How does a loop take hold of the edge of a β-sheet? A strand offers backbone hydrogen bonds that almost any sequence could make, so recognition also depends on fitting the greasy and charged side chains around it. Our target, the bacterial UPF0235 protein UR26_C0008G0009, poses this problem to a nanobody. All structures and binding verdicts here come from computation, and none from experiment.

The target: MAVIFEVKVVPSSGCNKWVMDKSGKLKCYLKSAPERGLANYELISLIAKALKLTKMDVEIVSGQTSRNKKVKVLADIKLSDILEKLGVKDIDLGRQGNILG

The starting nanobody: DVQLVESGGGLVQAGGSLGLSCAASGTDSIPYAMGWYRQAPGKQREMVATSYSSGRTEYADSAKGRFTISRDNAKNTVYLQMNSLKPEDTAVYYCNYLLQLAPGFYAEYWGQGTQVTVSS

Predicted complex (target, then binder):
Amino acid sequence: MAVIFEVKVVPSSGCNKWVMDKSGKLKCYLKSAPERGLANYELISLIAKALKLTKMDVEIVSGQTSRNKKVKVLADIKLSDILEKLGVKDIDLGRQGNILG
Amino acid sequence: DVQLVESGGGLVQAGGSLGLSCAASGTDSIPYAMGWYRQAPGKQREMVATSYSSGRTEYADSAKGRFTISRDNAKNTVYLQMNSLKPEDTAVYYCNYLLQLAPGFYAEYWGQGTQVTVSS
């Protein structure tokens, strides 16, 4: 069993953060330059660290040269736990800034 | 628990036909995609045919015109009819399911595989 999810990466940011937009699209802000290899390595490392997995358990399965990527995680883990461990914030215009799970 | 059970594999002579089936249990959801992959000794696993919930189907070039994927959503079952089989079709055939958890998030499941052997 694995989880596959779509991620839009935003390279050359001042920080690492995860945000979910209004349509449910997951974004990941990366510090690395937009060069494909650097951003990809950082993305894999961030996911592996957050989920307490090895880098071998995290693979970019599509979008190697695109900001729109599909990531495969070899783990039996709930979606809510993935979002919690990544520290995902909603881009909501209201009081919905607190992510409890 | 989602479980995939493949059947229909076996030994067949070149030019023959086999029908594979894969039934999913442990879910009532219609999967986003279900399909067939194969892996021959010393080769990477490759897509053979995929049926999407939209009704779209996709085939590898090696399967076009010979293989037909179909699905029965009521039984949560996917089928692969293989005709005009060749020795190079010899492989372990795997069932694959993608269940949508949320937009842009999928759970991937694999069957245990069924051996197809095509003798010359």

Numbering is sequential along each chain, rather than by an antibody scheme. The binder's CDR3 loop runs along the target's first strand, with G104, Y106 and E108 making backbone hydrogen bonds to target E6, I4 and A2, respectively. E108 also forms a salt bridge with target K72. Binder F105 sits among target F5, M20, L26 and the helical L79 and L83, while binder L101 meets L79 and Y109 meets M1.

Each step edits the nanobody and is compared with the working design, the best so far.

## Step 1: F105L/Y106F

We begin with F105L/Y106F, and the predicted effect is strongly negative. The model cannot place the binder reliably. Leucine shrinks the side chain in the hydrophobic pocket, and phenylalanine removes a hydroxyl beside target I4, but we cannot separate their costs.

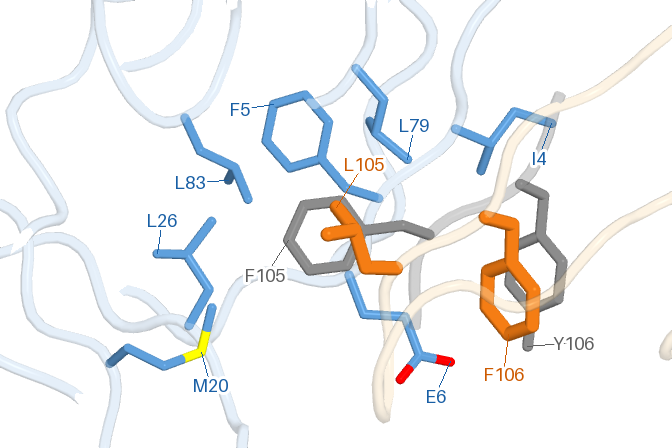
F105L/Y106F near target I4, F5, M20 and L79, with old side chains gray, new ones orange and target residues blue. Here and below, any dashes link polar atoms that lie close in one sampled model; the discussion ignores those that don't recur across predictions.

## Step 2: Y106W

Y106W is predicted to be beneficial. Tryptophan keeps the backbone bond and side-chain contact with target I4 and extends to E6 and K70. Its broader ring probably covers more of the sheet, including the aliphatic stems of those charged residues. W106 enters the working design.

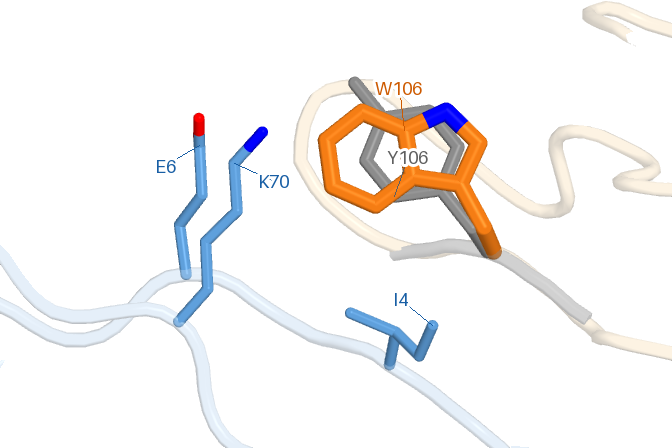
Y106W beside target I4, E6 and K70.

## Step 3: G104Y/F105M

For G104Y/F105M, the predicted effect is negative. Y104 gains contacts with target E6, S23, G24 and K25. M105 keeps F5 and L79 and adds V3, but gives up M20, L26 and L83, while binder L101 loses L79. A poorly filled pocket may outweigh the new surface, and we keep neither edit.

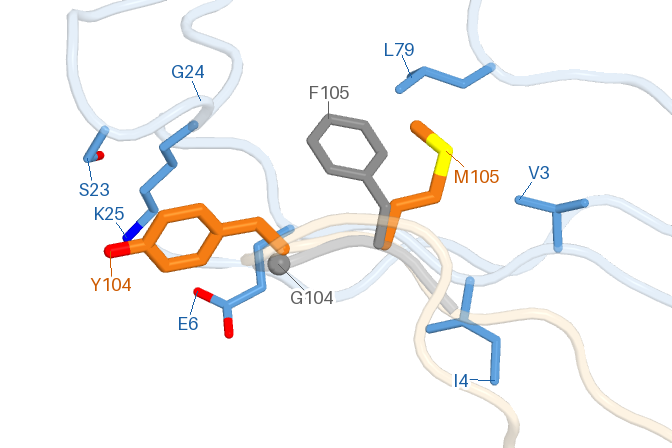
G104Y/F105M with target V3, E6, S23, K25 and L79.

## Step 4: F105Q

F105Q is predicted to be strongly deleterious, and no dependable complex emerges. This single edit isolates the position. Burying a polar amide where the ring met target F5, M20 and the leucines likely costs hydration without offering hydrogen bonds in return.

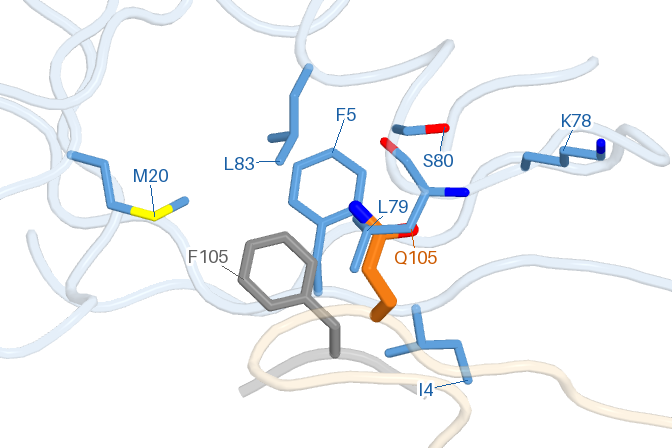
F105Q, overlaid on the earlier pose, near target F5, M20, L79 and L83.

## Step 5: G104K/F105R

With G104K/F105R comes a large negative predicted effect. The binding mode becomes uncertain. Arginine would bring charge into the greasy pocket and lysine would lie near target K25, so either could be responsible.

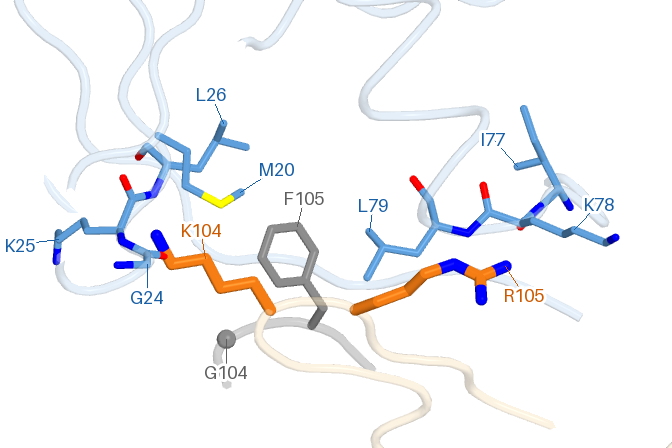
G104K/F105R, overlaid on the earlier pose, near target M20, K25, L26 and L79.

## Step 6: W106I/A107F

W106I/A107F is predicted to be highly deleterious, leaving no trustworthy arrangement to inspect. Isoleucine removes the flat ring over target I4, E6 and K70. Phenylalanine adds bulk where alanine only grazed M1 and A2, which might crowd the strand.

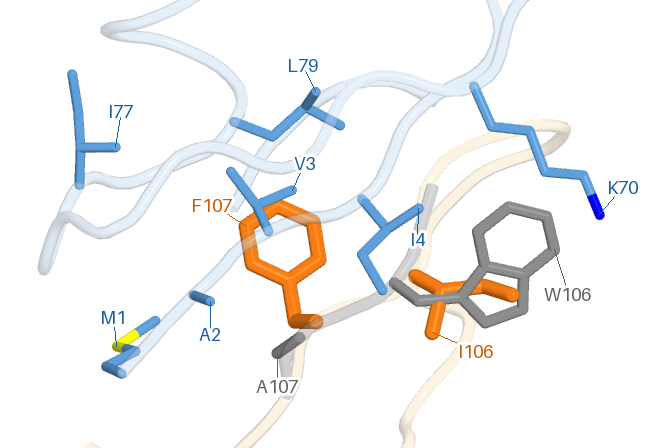
W106I/A107F with target M1, A2, I4 and K70.

## Step 7: L98W/Y109N

The predicted effect of L98W/Y109N is negative. Leucine scarcely reached target I4, whereas W98 rests against I4 and K70. But N109 only brushes M1, where tyrosine made firm contact. Losing that aromatic cover plausibly outweighs the gain, so the working design stands.

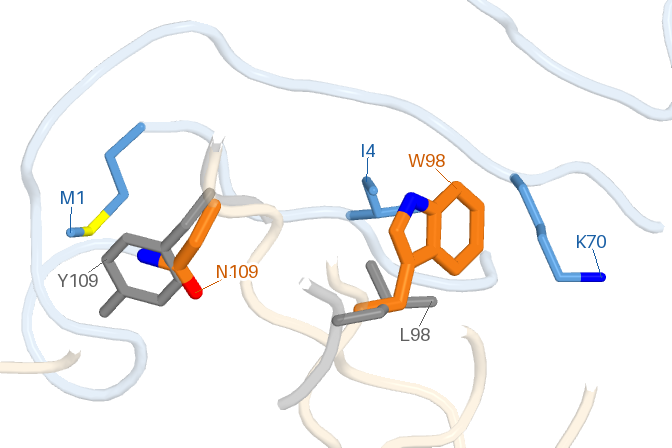
L98W/Y109N near target M1, I4 and K70.

## Step 8: W106R

W106R is predicted to be severely deleterious, with no reliable placement of the binder. Arginine might in principle pair with target E6, but it would also approach K70 and cover I4 less well. This surface appears to prefer a neutral ring.

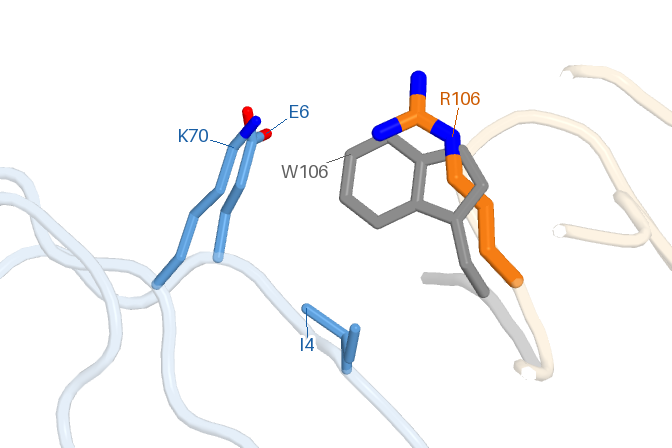
W106R, overlaid on the earlier pose, beside target I4, E6 and K70.

## Step 9: A102M/E108V

For A102M/E108V, the predicted effect is sharply negative. The model no longer settles on a complex. Valine cannot reproduce the salt bridge to target K72, and methionine enlarges a residue that just skimmed L79. Their shares are unknown.

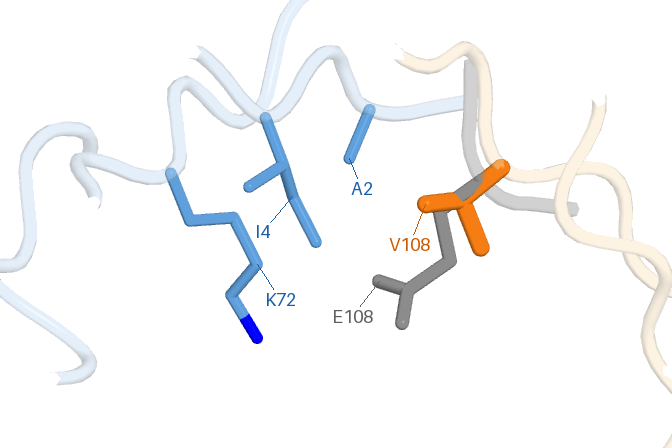
E108V near target A2, I4 and K72.

## Step 10: L101F/Y109W

L101F/Y109W is predicted to be beneficial. F101 keeps target L79 and adds V3, while W109 still lies against M1. Binder F105 trades L26 and L83 for I82, and E108 loses its side-chain contact with A2. Larger rings may cover this hydrophobic flank better, and both edits are carried forward.

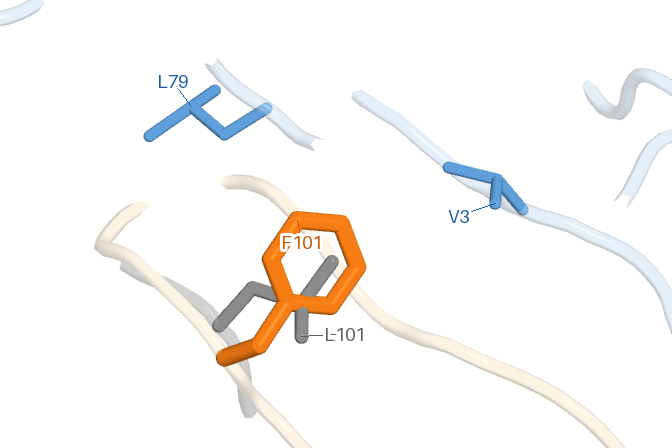
L101F beside target V3 and L79.

## Step 11: A102Y/F105Y

A102Y/F105Y has a strongly negative predicted effect. Y102 now leans on target L79 and I99, but Y105 retains only L79, losing F5, M20 and I82, and binder F101 loses V3. The pocket may have no place for a hydroxyl, or Y102 may displace the loop.

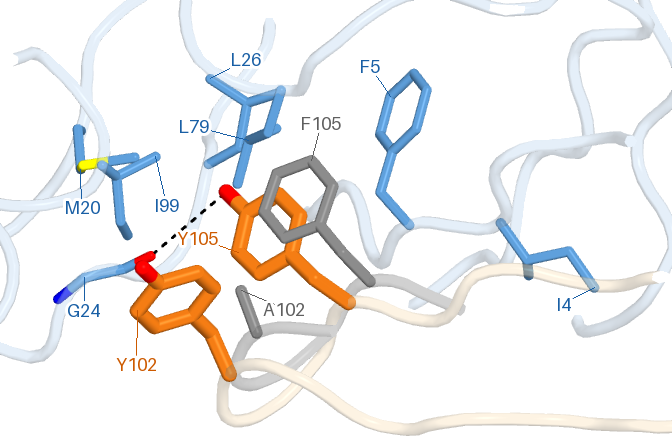
A102Y/F105Y with target F5, M20, L79 and I99.

## Step 12: G104H/A107S

For G104H/A107S, the predicted effect is positive. H104 preserves the backbone bond to target E6, adds hydrogen bonds to E6 and S23, and nestles against E6, G24 and K25. S107 lightly touches V3 as well as M1 and A2, and binder F105 regains L26. Histidine's polar ring seems well suited to this rim, though it is never tested alone. Both edits join the working design.

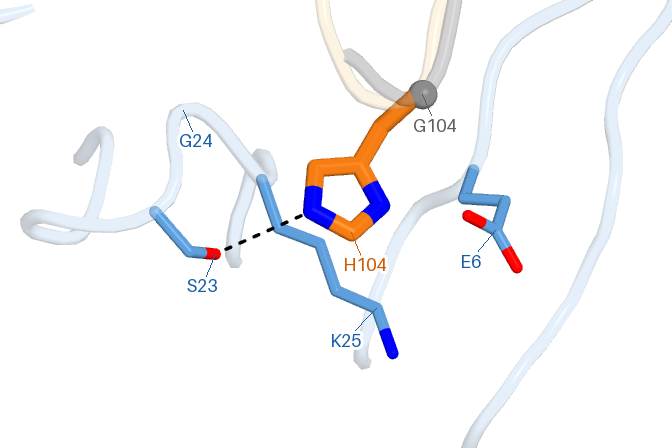
G104H among target E6, S23, G24 and K25.

## Step 13: W109Y

The reversion W109Y is predicted to be deleterious. Both rings contact target M1, so the contacts do not explain the difference. Tryptophan may simply cover the methionine more fully, and it stays.

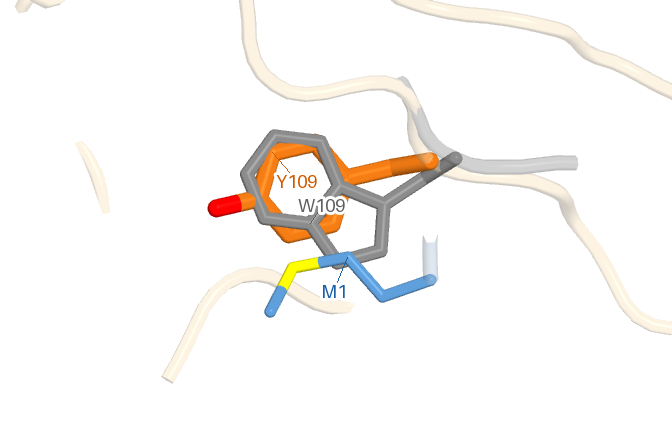
W109Y beside target M1.

## Step 14: S107G

S107G is predicted to be strongly deleterious. Light contacts with target M1 and V3 disappear, leaving A2, and binder F105 loses I82. That seems little for so large an effect. Glycine's flexibility may loosen the paired strand, which alanine and serine both support.

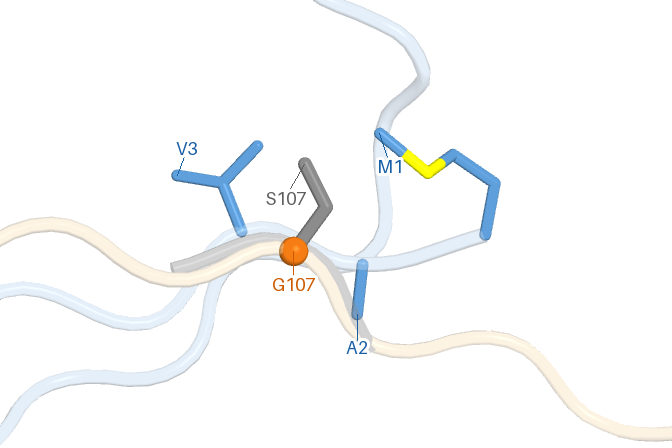
S107G near target M1, A2 and V3.

## Step 15: F101L/W109Y

With F101L/W109Y, the predicted effect is negative. L101 keeps target L79 but loses V3, Y109 stays on M1, and binder F105 swaps I82 for L83. Since W109Y is unfavorable alone, this pair does not establish what F101 contributes.

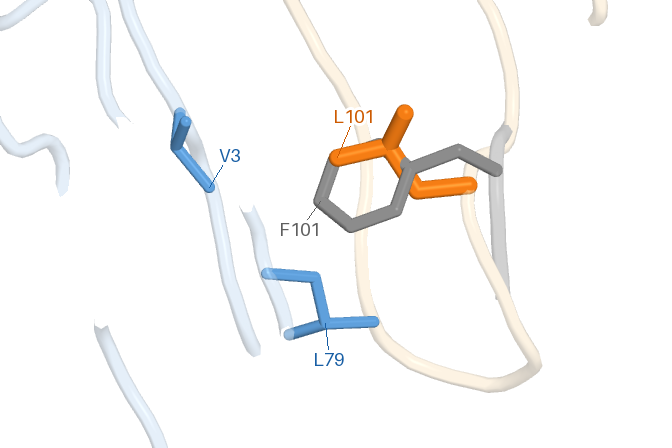
F101L beside target V3 and L79.

## Step 16: L98F/E108Q

L98F/E108Q is predicted to be highly deleterious, and the binder's position becomes unclear. Glutamine keeps glutamate's shape but removes the charge facing target K72. That suggests the salt bridge matters, although added bulk at binder position 98, near target I4, could also interfere.

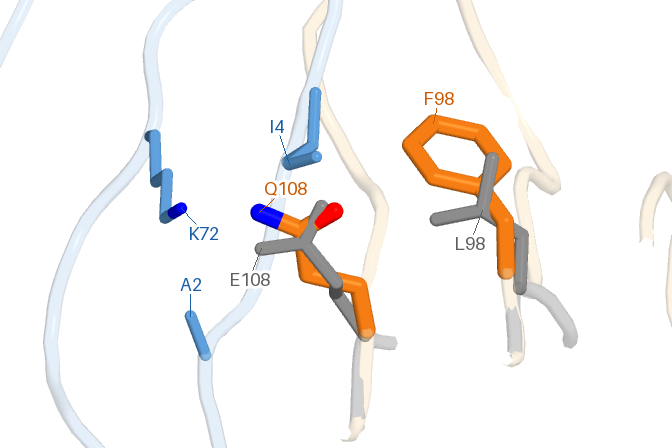
L98F/E108Q, overlaid on the earlier pose, near target A2, I4 and K72.

## Step 17: P103H/E108I

The predicted effect of P103H/E108I is heavily negative, again without a credible complex. Isoleucine forfeits the salt bridge to target K72. Replacing proline, which only grazed S23 and G24, may also relax the loop's turn.

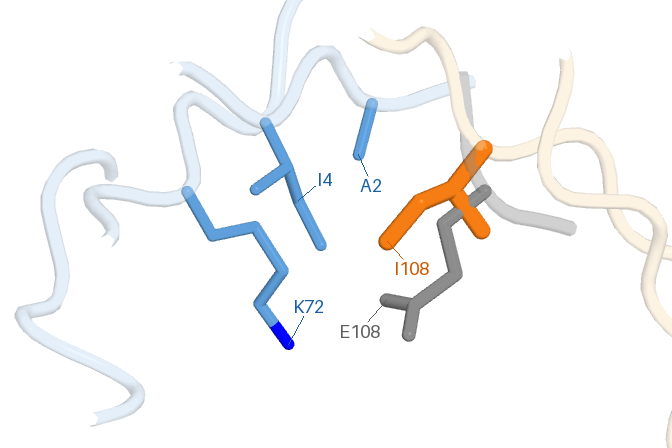
E108I near target A2, I4 and K72.

## Step 18: S107Y/E108M

S107Y/E108M is predicted to be deleterious. Y107 lies against target M1 and V3 and hydrogen-bonds to the backbone of I77. M108 keeps the backbone bond to A2 and contact with I4, but meets K72 without a salt bridge, and binder W106 loses K70. The new contacts apparently fail to repay those losses, so neither edit stays.

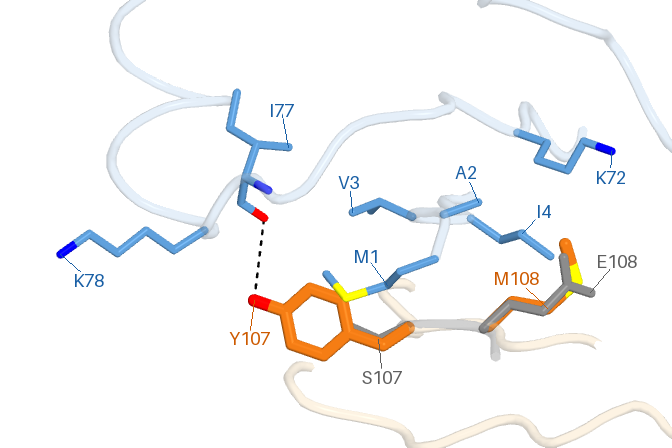
S107Y/E108M with target M1, V3, I4, K72 and I77.

## What the target wants

The best design overall carries L101F/G104H/Y106W/A107S/Y109W. It has a confidently modelled interface and is predicted to be a large improvement on the start.

Its sequence: DVQLVESGGGLVQAGGSLGLSCAASGTDSIPYAMGWYRQAPGKQREMVATSYSSGRTEYADSAKGRFTISRDNAKNTVYLQMNSLKPEDTAVYYCNYLLQFAPHFWSEWWGQGTQVTVSS

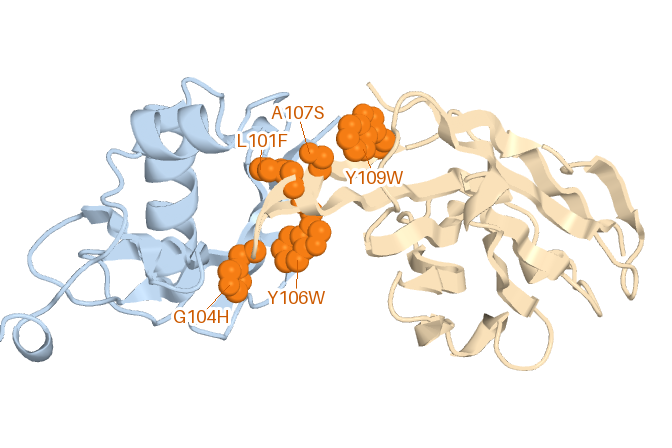
The final complex, with the target pale blue, the binder pale orange and side chains that differ from the start as orange spheres.

The predictions favor a CDR3 that pairs with the target's first strand through binder positions 104, 106 and 108. They favor phenylalanine at 105, in the pocket of target F5, M20, L26, L79 and I82, and tryptophans at 106, over I4, E6 and K70, and at 109, against M1. Glutamate at 108 faces target K72, and every variant lacking it fares worse, though always with a second edit. Paired edits also support a hydrogen-bonding histidine at 104, a small serine at 107 and phenylalanine at 101, against target V3 and L79.

The predictions argue against polar side chains at 105, arginine at 106, glycine at 107 and smaller residues at 109. Extra contacts elsewhere do not rescue the designs that give up the pocket ring or the salt bridge.